Mutating a minibinder against cobalt-precorrin-5A hydrolase

The starting design was a 70-residue minibinder that rested its first and third helices, along with several loop residues, against cobalt-precorrin-5A hydrolase from Methanosarcinales. All structures and outcomes here were predicted rather than measured, and real binding may differ.

Target sequence, possibly one domain of the enzyme: MIVGIGARRGVTKQEVIDAVSVCLSDLNLSLTDVDSFASSVLKADEAGLIEAVAELGKSIQFLPDDVLNETVPESESQAERFGLKGVAEPAALALSIHKKLISKKKVYGRVTIAVAE

Starting binder sequence: SPSPLSRALYTLFNGNEEERERAARILEELIRSGDIFSSDYRFYGFDSKEEYKKAMTRALRYLIKQYKAQ

Predicted structure:
Amino acid sequence: MIVGIGARRGVTKQEVIDAVSVCLSDLNLSLTDVDSFASSVLKADEAGLIEAVAELGKSIQFLPDDVLNETVPESESQAERFGLKGVAEPAALALSIHKKLISKKKVYGRVTIAVAE
Amino acid sequence: SPSPLSRALYTLFNGNEEERERAARILEELIRSGDIFSSDYRFYGFDSKEEYKKAMTRALRYLIKQYKAQ
């Protein structure tokens, strides 16, 4: 499964780790179920995000806007496409095999997470 | 078809040392030309195109630095 992730600027490593932990627990999943993380190129310099994913033993792929725009969000709110909430679902879907959301985007403090297969 | 930006990023992430070095040069040229930005800056929550360009440039240069060192 692919974990799509968005975050506010300055997000900490621990905030990301805690958010992922809660998200996977809520879905009854473990890290072994996660193939990789995905986010926007705009998040590529967020040290907290990068360090968290590395500590979890996973990789993250940063996607440009043309790739993200090819993936139609299944969110009910188009206004949420601006800012951190607009990244998680299209990033997860873009790397997924079946283009199916297992979890629609959810907000965990300053972190937004969606899961796709 | 993928954009020049997307193709260069793919090569940076997946290429061998020579391919990553070439991809890095292509990415720097795309940044310098100023024509790599394909979306409305407001879509990403920026107040201006200048703020969007600054953020994207910083992120791309960070990636170039990280992946060239592999």

Helix 3 of the binder covered a largely nonpolar patch formed by target V41, L42, A44 and I50, while helix 1 lay against target P64. Polar contacts accompanied this packing: binder S3 and S6 hydrogen-bonded to target D66, and binder Y52 to target D65. This design served as the first running best.

The first mutant was S3P+F43S+R58K. In the binder's loops, S3 had hydrogen-bonded to target D66 through both backbone and side chain, and F43 had rested on target R81 and F82. R58, in helix 3, had formed a salt bridge with target D45 while lying near the like-charged target R9. Computed binding went down. The mutant could not be placed reliably, so the cause was unclear, although proline lacks both the amide hydrogen and the hydroxyl of serine.

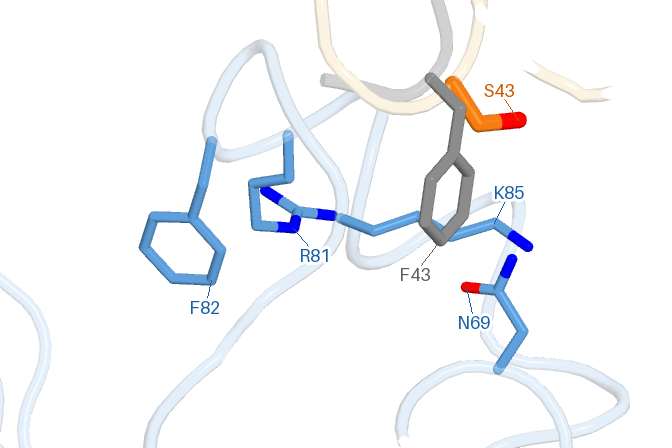
F43S near target N69, R81, F82 and K85, with the old side chain in gray, the new one in orange and target residues in blue. Here and below, any dashes link polar atoms that lie close in one sampled model; only those that persist from model to model count as bonds in the text.

R42M+F43M+R58N changed binder F43 and R58 again, together with loop residue R42, which had grazed target F82. It came out behind the starting design in the prediction. No dependable binding arrangement emerged; losing the aromatic ring or the salt bridge may have contributed.

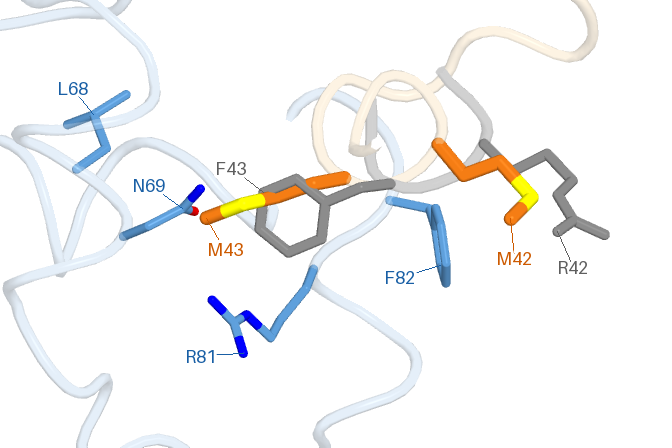
F43M and R42M, overlaid on the earlier design's pose, near target L68, N69, R81 and F82.

S3R+L9E+F13Y replaced the serine bonded to target D66 and two helix 1 residues: L9, which had lain against target P64, and F13, which had brushed target F62. The combination was predicted to be harmful. Its contacts were uncertain, but a charged glutamate would plausibly be a poor partner for a nonpolar proline ring.

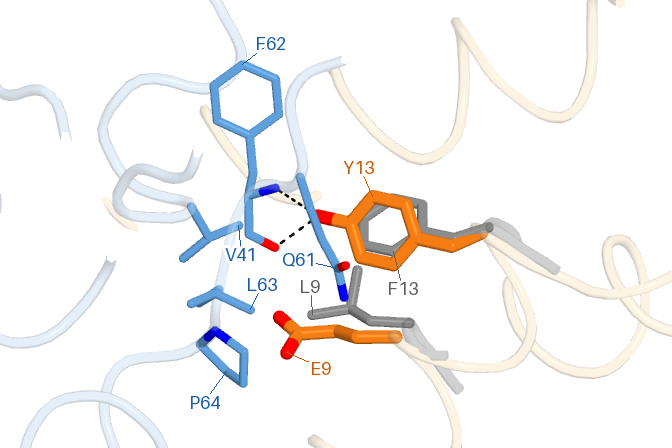
F13Y and L9E beside target V41, Q61, F62, L63 and P64.

L60A+L63F shrank one helix 3 leucine, which had touched target V41, and enlarged another, which had touched target A44. Computed binding fell. The prediction did not settle on a position for the binder, so a poorer fit to the nonpolar patch was only a possible explanation.

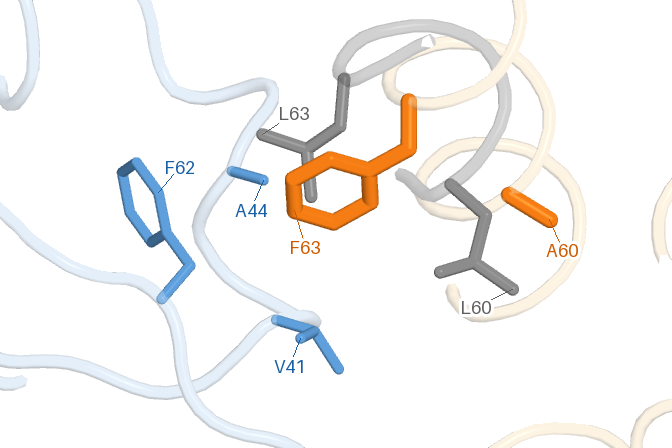
L63F and L60A beside target V41, A44 and F62.

In L9F+F43D+A59V, the old residues had contacted target P64, target R81 and F82, and target V41 and L42, respectively. This mutant came out behind in the prediction, leaving the starting design as the running best. Without a trustworthy structure, crowding by the larger side chains could not be distinguished from the effect of trading a ring for a charge.

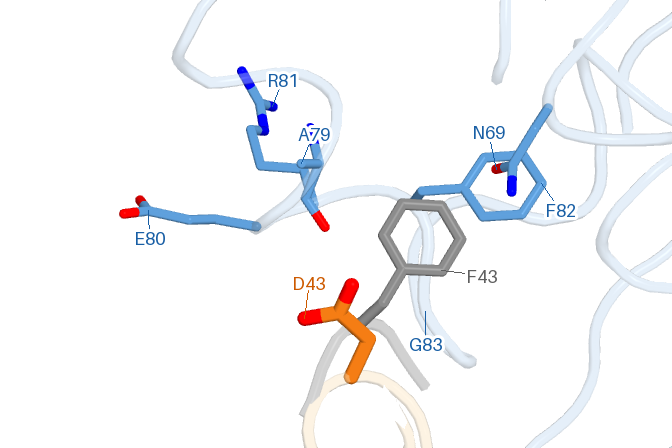
F43D near target N69 and the target stretch from A79 to G83.

S39P+Y44L altered two binder loop residues. S39 had hydrogen-bonded to target N69, and Y44 had leaned on target L42 and D65. Computed binding was essentially unchanged, and the mutant was not kept. L44 retained both partners, whereas P39 made no lasting contact, and binder F43 and L60 lost their packing against target F82 and V41, respectively. Leucine appeared able to stand in for this tyrosine.

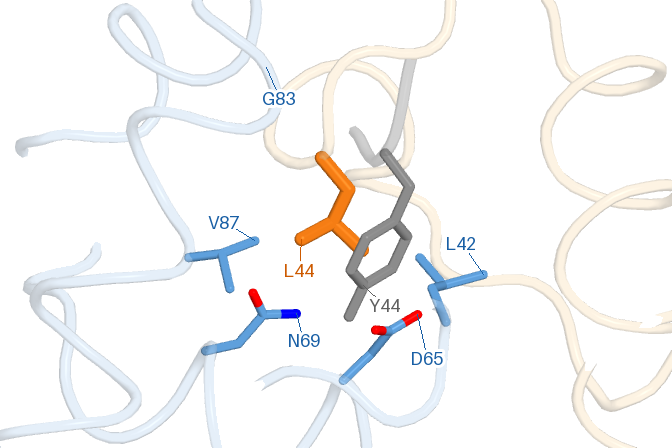
Y44L among target L42, D65, N69, G83 and V87.

Y44L+Y62V+Q66R combined the same loop mutation with two in helix 3, where Y62 had covered target A44, D45 and I50, and Q66 had had no regular partner. Computed binding went up, and this mutant became the running best. R66 now lay against target I50, V62 only skimmed target A44 and D45, and L44 kept target D65. Neither L44 nor binder A59 still pressed on target L42. Arginine's long hydrocarbon stem may have taken over some of the packing of Y62, though no mutation was tested alone.

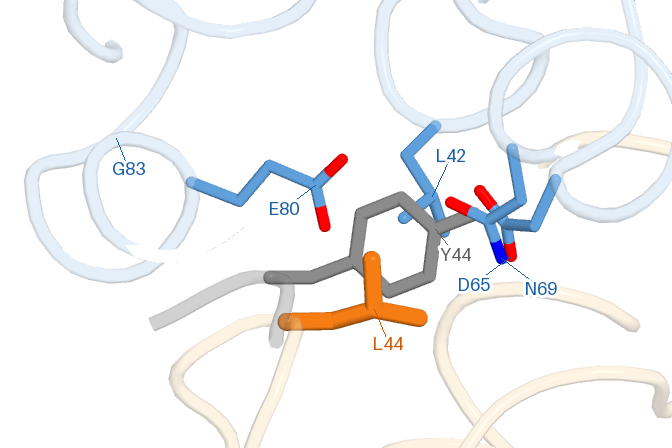
Y44L among target L42, D65, N69, E80 and G83.

F13L+F43V+L63I was made on this new background, in which F13 had contacted target Q61 and F62, F43 had lacked a steady partner, and L63 had contacted target A44 and F62. The mutations were predicted to be harmful. L13 held only target Q61, V43 made glancing contacts around target R81 and F82, and I63 added target V41. The loss of aromatic packing against target F62 may have outweighed those additions.

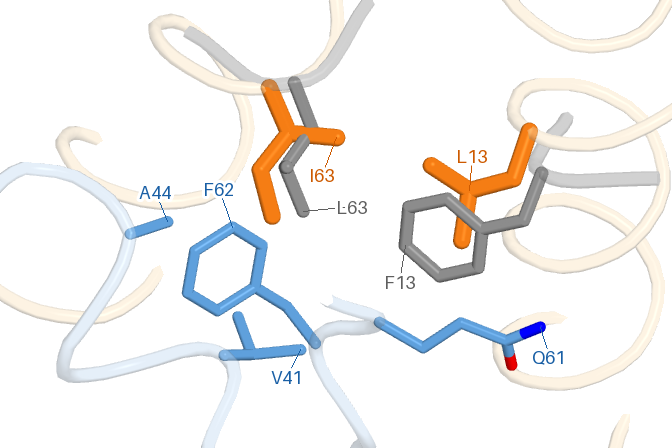
L63I and F13L beside target V41, A44, Q61 and F62.

P2L+Y10L+A59S changed two residues with no persistent target contact, P2 in the N-terminal loop and Y10 in helix 1, as well as A59 in helix 3, which had sat against target V41. The mutant came out ahead in the prediction, and all three mutations were carried forward. S59 hydrogen-bonded to the backbone of target V41 and L42. L2 lightly touched target D66, V67 and E70, as L10 did target P64 and V67. Binder S3 and S6 gained contacts, while binder L5 and L60 lost packing. A small hydroxyl can satisfy backbone groups beside a nonpolar patch, which may explain part of the gain.

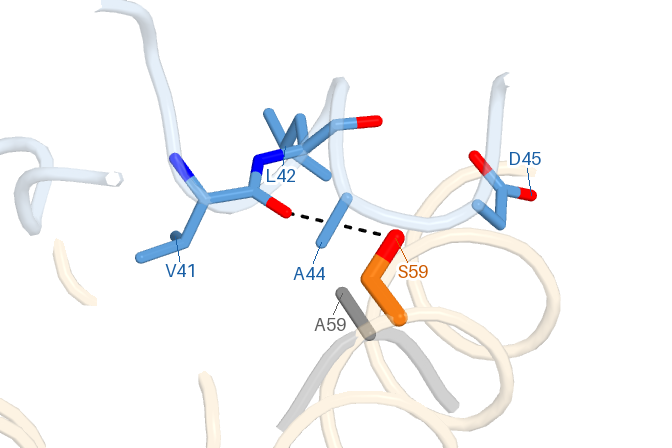
A59S beside target V41, L42, A44 and D45.

L9I+F43Y made two conservative changes, at the leucine against target P64 and the phenylalanine that by then rested on target F82. Computed binding rose sharply, making this the running best. I9 reached target V41 as well as P64. Y43 kept the contact with target F82 and formed a backbone-to-backbone hydrogen bond with target G83, which therefore did not involve its new hydroxyl. Binder L10 and V62 also settled against target V67 and A44, respectively, although binder L63 lost target V41. Together the mutations seemed to seat the binder more snugly.

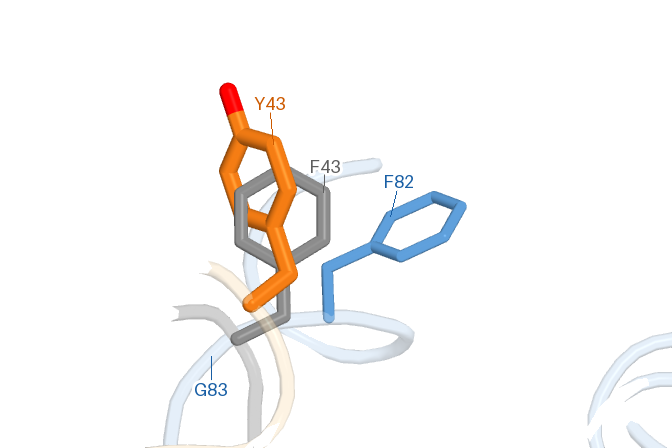
F43Y beside target F82 and G83.

Y43N+R58N+S59D replaced that tyrosine, the arginine lying against target D45, and the serine bonded to the backbone of target V41. It was predicted to be very harmful. No reliable complex was obtained. Possible causes included the missing ring and the aspartate, which when charged cannot donate a side-chain hydrogen bond as serine can, and which might be repelled by target D45.

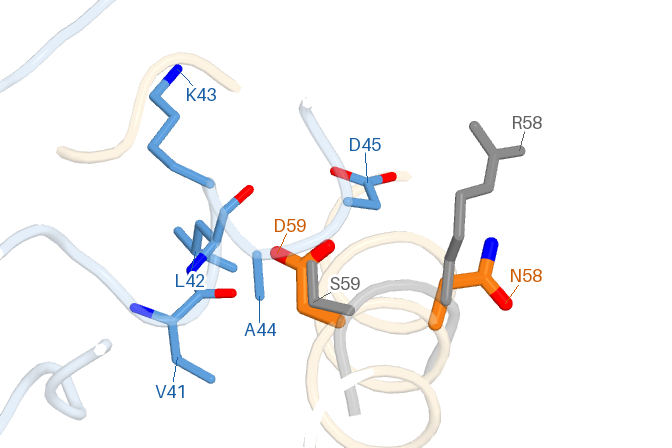
S59D and R58N beside the target stretch from V41 to D45.

R42M+S48D changed two binder loop residues that had no consistent contact with the target. Computed binding dropped steeply. Neither new residue engaged the target either, so the contacts did not explain the result.

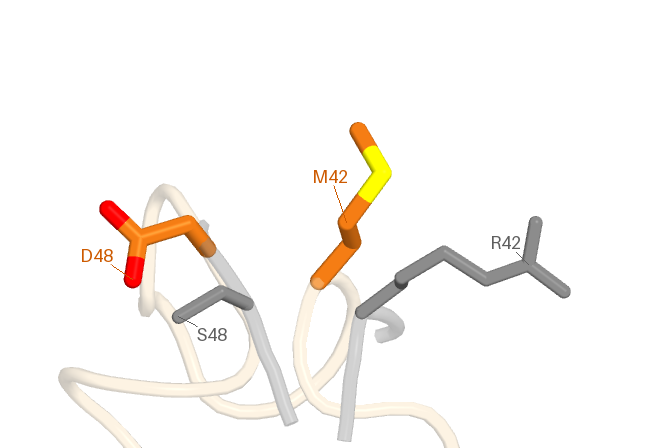
R42M and S48D, with no target residue close enough to be drawn.

In N14T+F46Y+R58H, helix 1 residue N14 had just reached target Q61, loop residue F46 had packed against target L42, and R58 had lain against target D45. The mutant came out far behind in the prediction. H58 kept target D45, but T14 made no stable contact and Y46 only grazed target L42. Binder S59 lost its hydrogen bond, and binder V62 its packing against target A44. This loosening probably outweighed any relief from removing a positive charge near target R9.

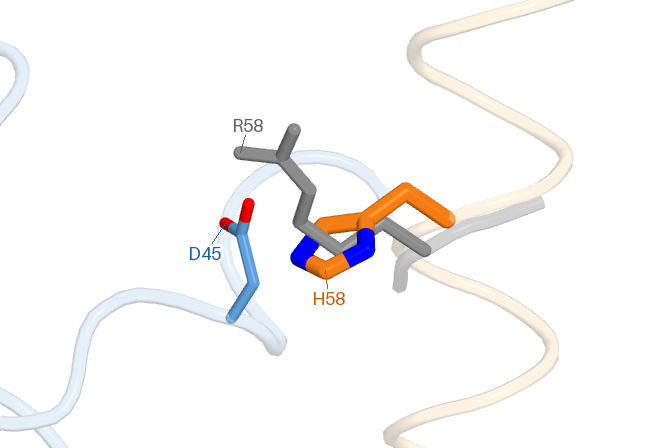
R58H beside target D45.

L2H+F46I+L63E replaced residues that had rested on target D66, target L42, and target A44 and F62, respectively. Computed binding went down. H2 added a hydrogen bond to target E70, and E63 kept the leucine's partners, but I46 scarcely reached target L42. Binder F13 lost target F62, and binder R66 exchanged its packing against target I50 for a bond to the backbone of target I60. The new hydrogen bonds apparently did not repay weaker packing and a charge in nonpolar surroundings.

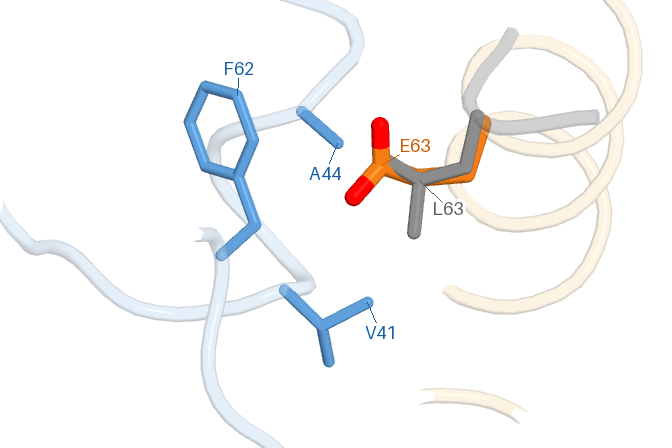
L63E beside target V41, A44 and F62.

I9L+F13L+Y43K restored leucine where I9 had touched target V41 and P64, and replaced the rings that had faced target Q61 and F62 and target F82. The set was predicted to be strongly harmful. L9 kept both partners and binder L63 gained target V41, but L13 only brushed target F62. K43 made faint contact with target G83 and L84, without the backbone hydrogen bond. The two lost rings were the likelier cause.

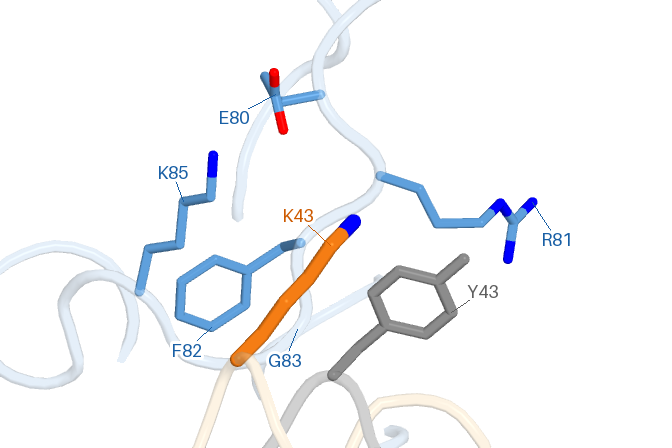
Y43K near target E80, R81, F82, G83 and K85.

S3G+L44M+L63F altered the serine bonded to target D66, the leucine against target D65, and the leucine against target A44 and F62. It fell far behind the running best in the prediction. G3 lost the hydrogen bonds, while M44 added target F82 and F63 added target V41. Other packing was rearranged, and binder S59 lost its bond to the target backbone. Glycine may have loosened the N-terminus, and the bulkier F63 may have shifted helix 3.

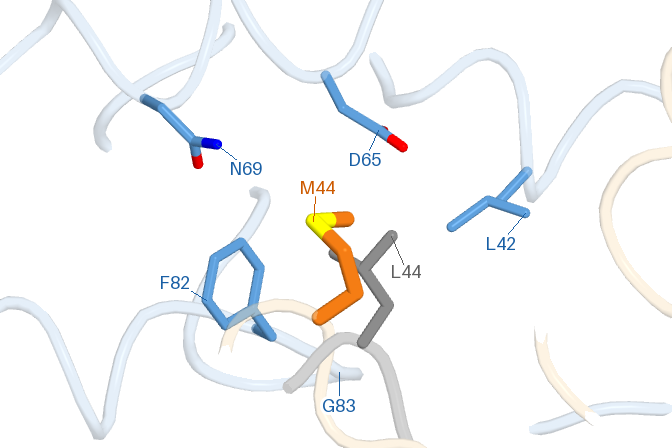
L44M among target L42, D65, N69, F82 and G83.

In N14L+S38E+R66Y, N14 had lightly touched target Q61, loop residue S38 had skimmed target D65 and D66, and R66 had lain against target I50. Computed binding decreased greatly. L14 had no steady partner and Y66 hardly met target I50, although binder S59 gained packing against target V41. E38 rested on target D65 and bonded to its backbone, but sat close to the negative target D66. Charge repulsion and weaker packing at target I50 were both plausible causes.

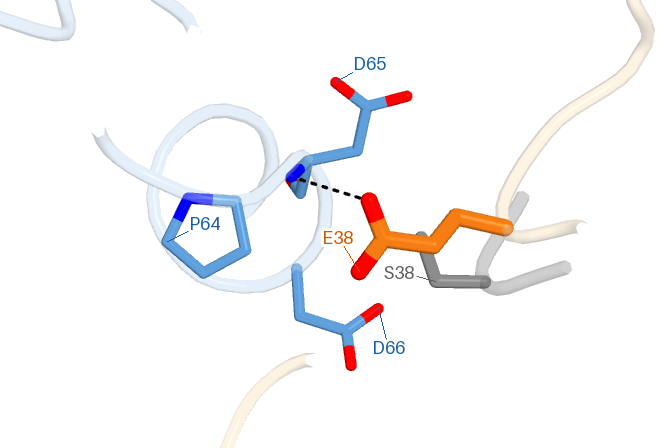
S38E beside target P64, D65 and D66.

The best design overall was thus the one reached with L9I+F43Y, carrying P2L+L9I+Y10L+F43Y+Y44L+A59S+Y62V+Q66R in all. It came out far ahead of the starting design in the prediction, with a confidently modelled interface.

Final binder sequence: SLSPLSRAILTLFNGNEEERERAARILEELIRSGDIFSSDYRYLGFDSKEEYKKAMTRSLRVLIKRYKAQ

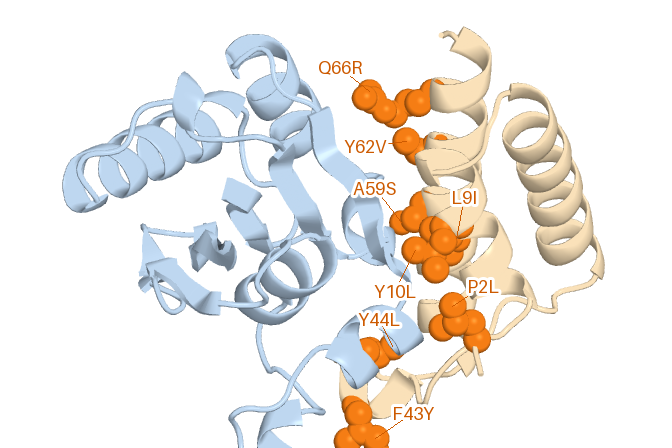
The final complex, with the target in pale blue, the binder in pale orange and the side chains that differ from the start as orange spheres.

Because mutations always came in groups, the preferences at single positions remained inferences. The predictions favored nonpolar side chains over the target's nonpolar surface: binder I9 and L10 around target V41, P64 and V67, binder F46, Y52 and M56 around target L42, and binder V62 and L63 against target A44, with the long binder R66 reaching target I50. They favored aromatic rings at binder positions 13 and 43, phenylalanine facing target F62 and tyrosine facing target F82. They also favored serines at binder positions 3 and 6 for target D66 and at 59 for the backbone of target V41, with binder S39 and Y52 bonding to target D65.

The predictions disfavored mutants that removed the rings at binder positions 13, 43 or 46, placed acidic residues at 9, 38, 59 or 63, or replaced binder S3, R58 or L63. Extra contacts elsewhere did not raise computed binding when they came at the expense of those aromatic contacts or serine hydrogen bonds.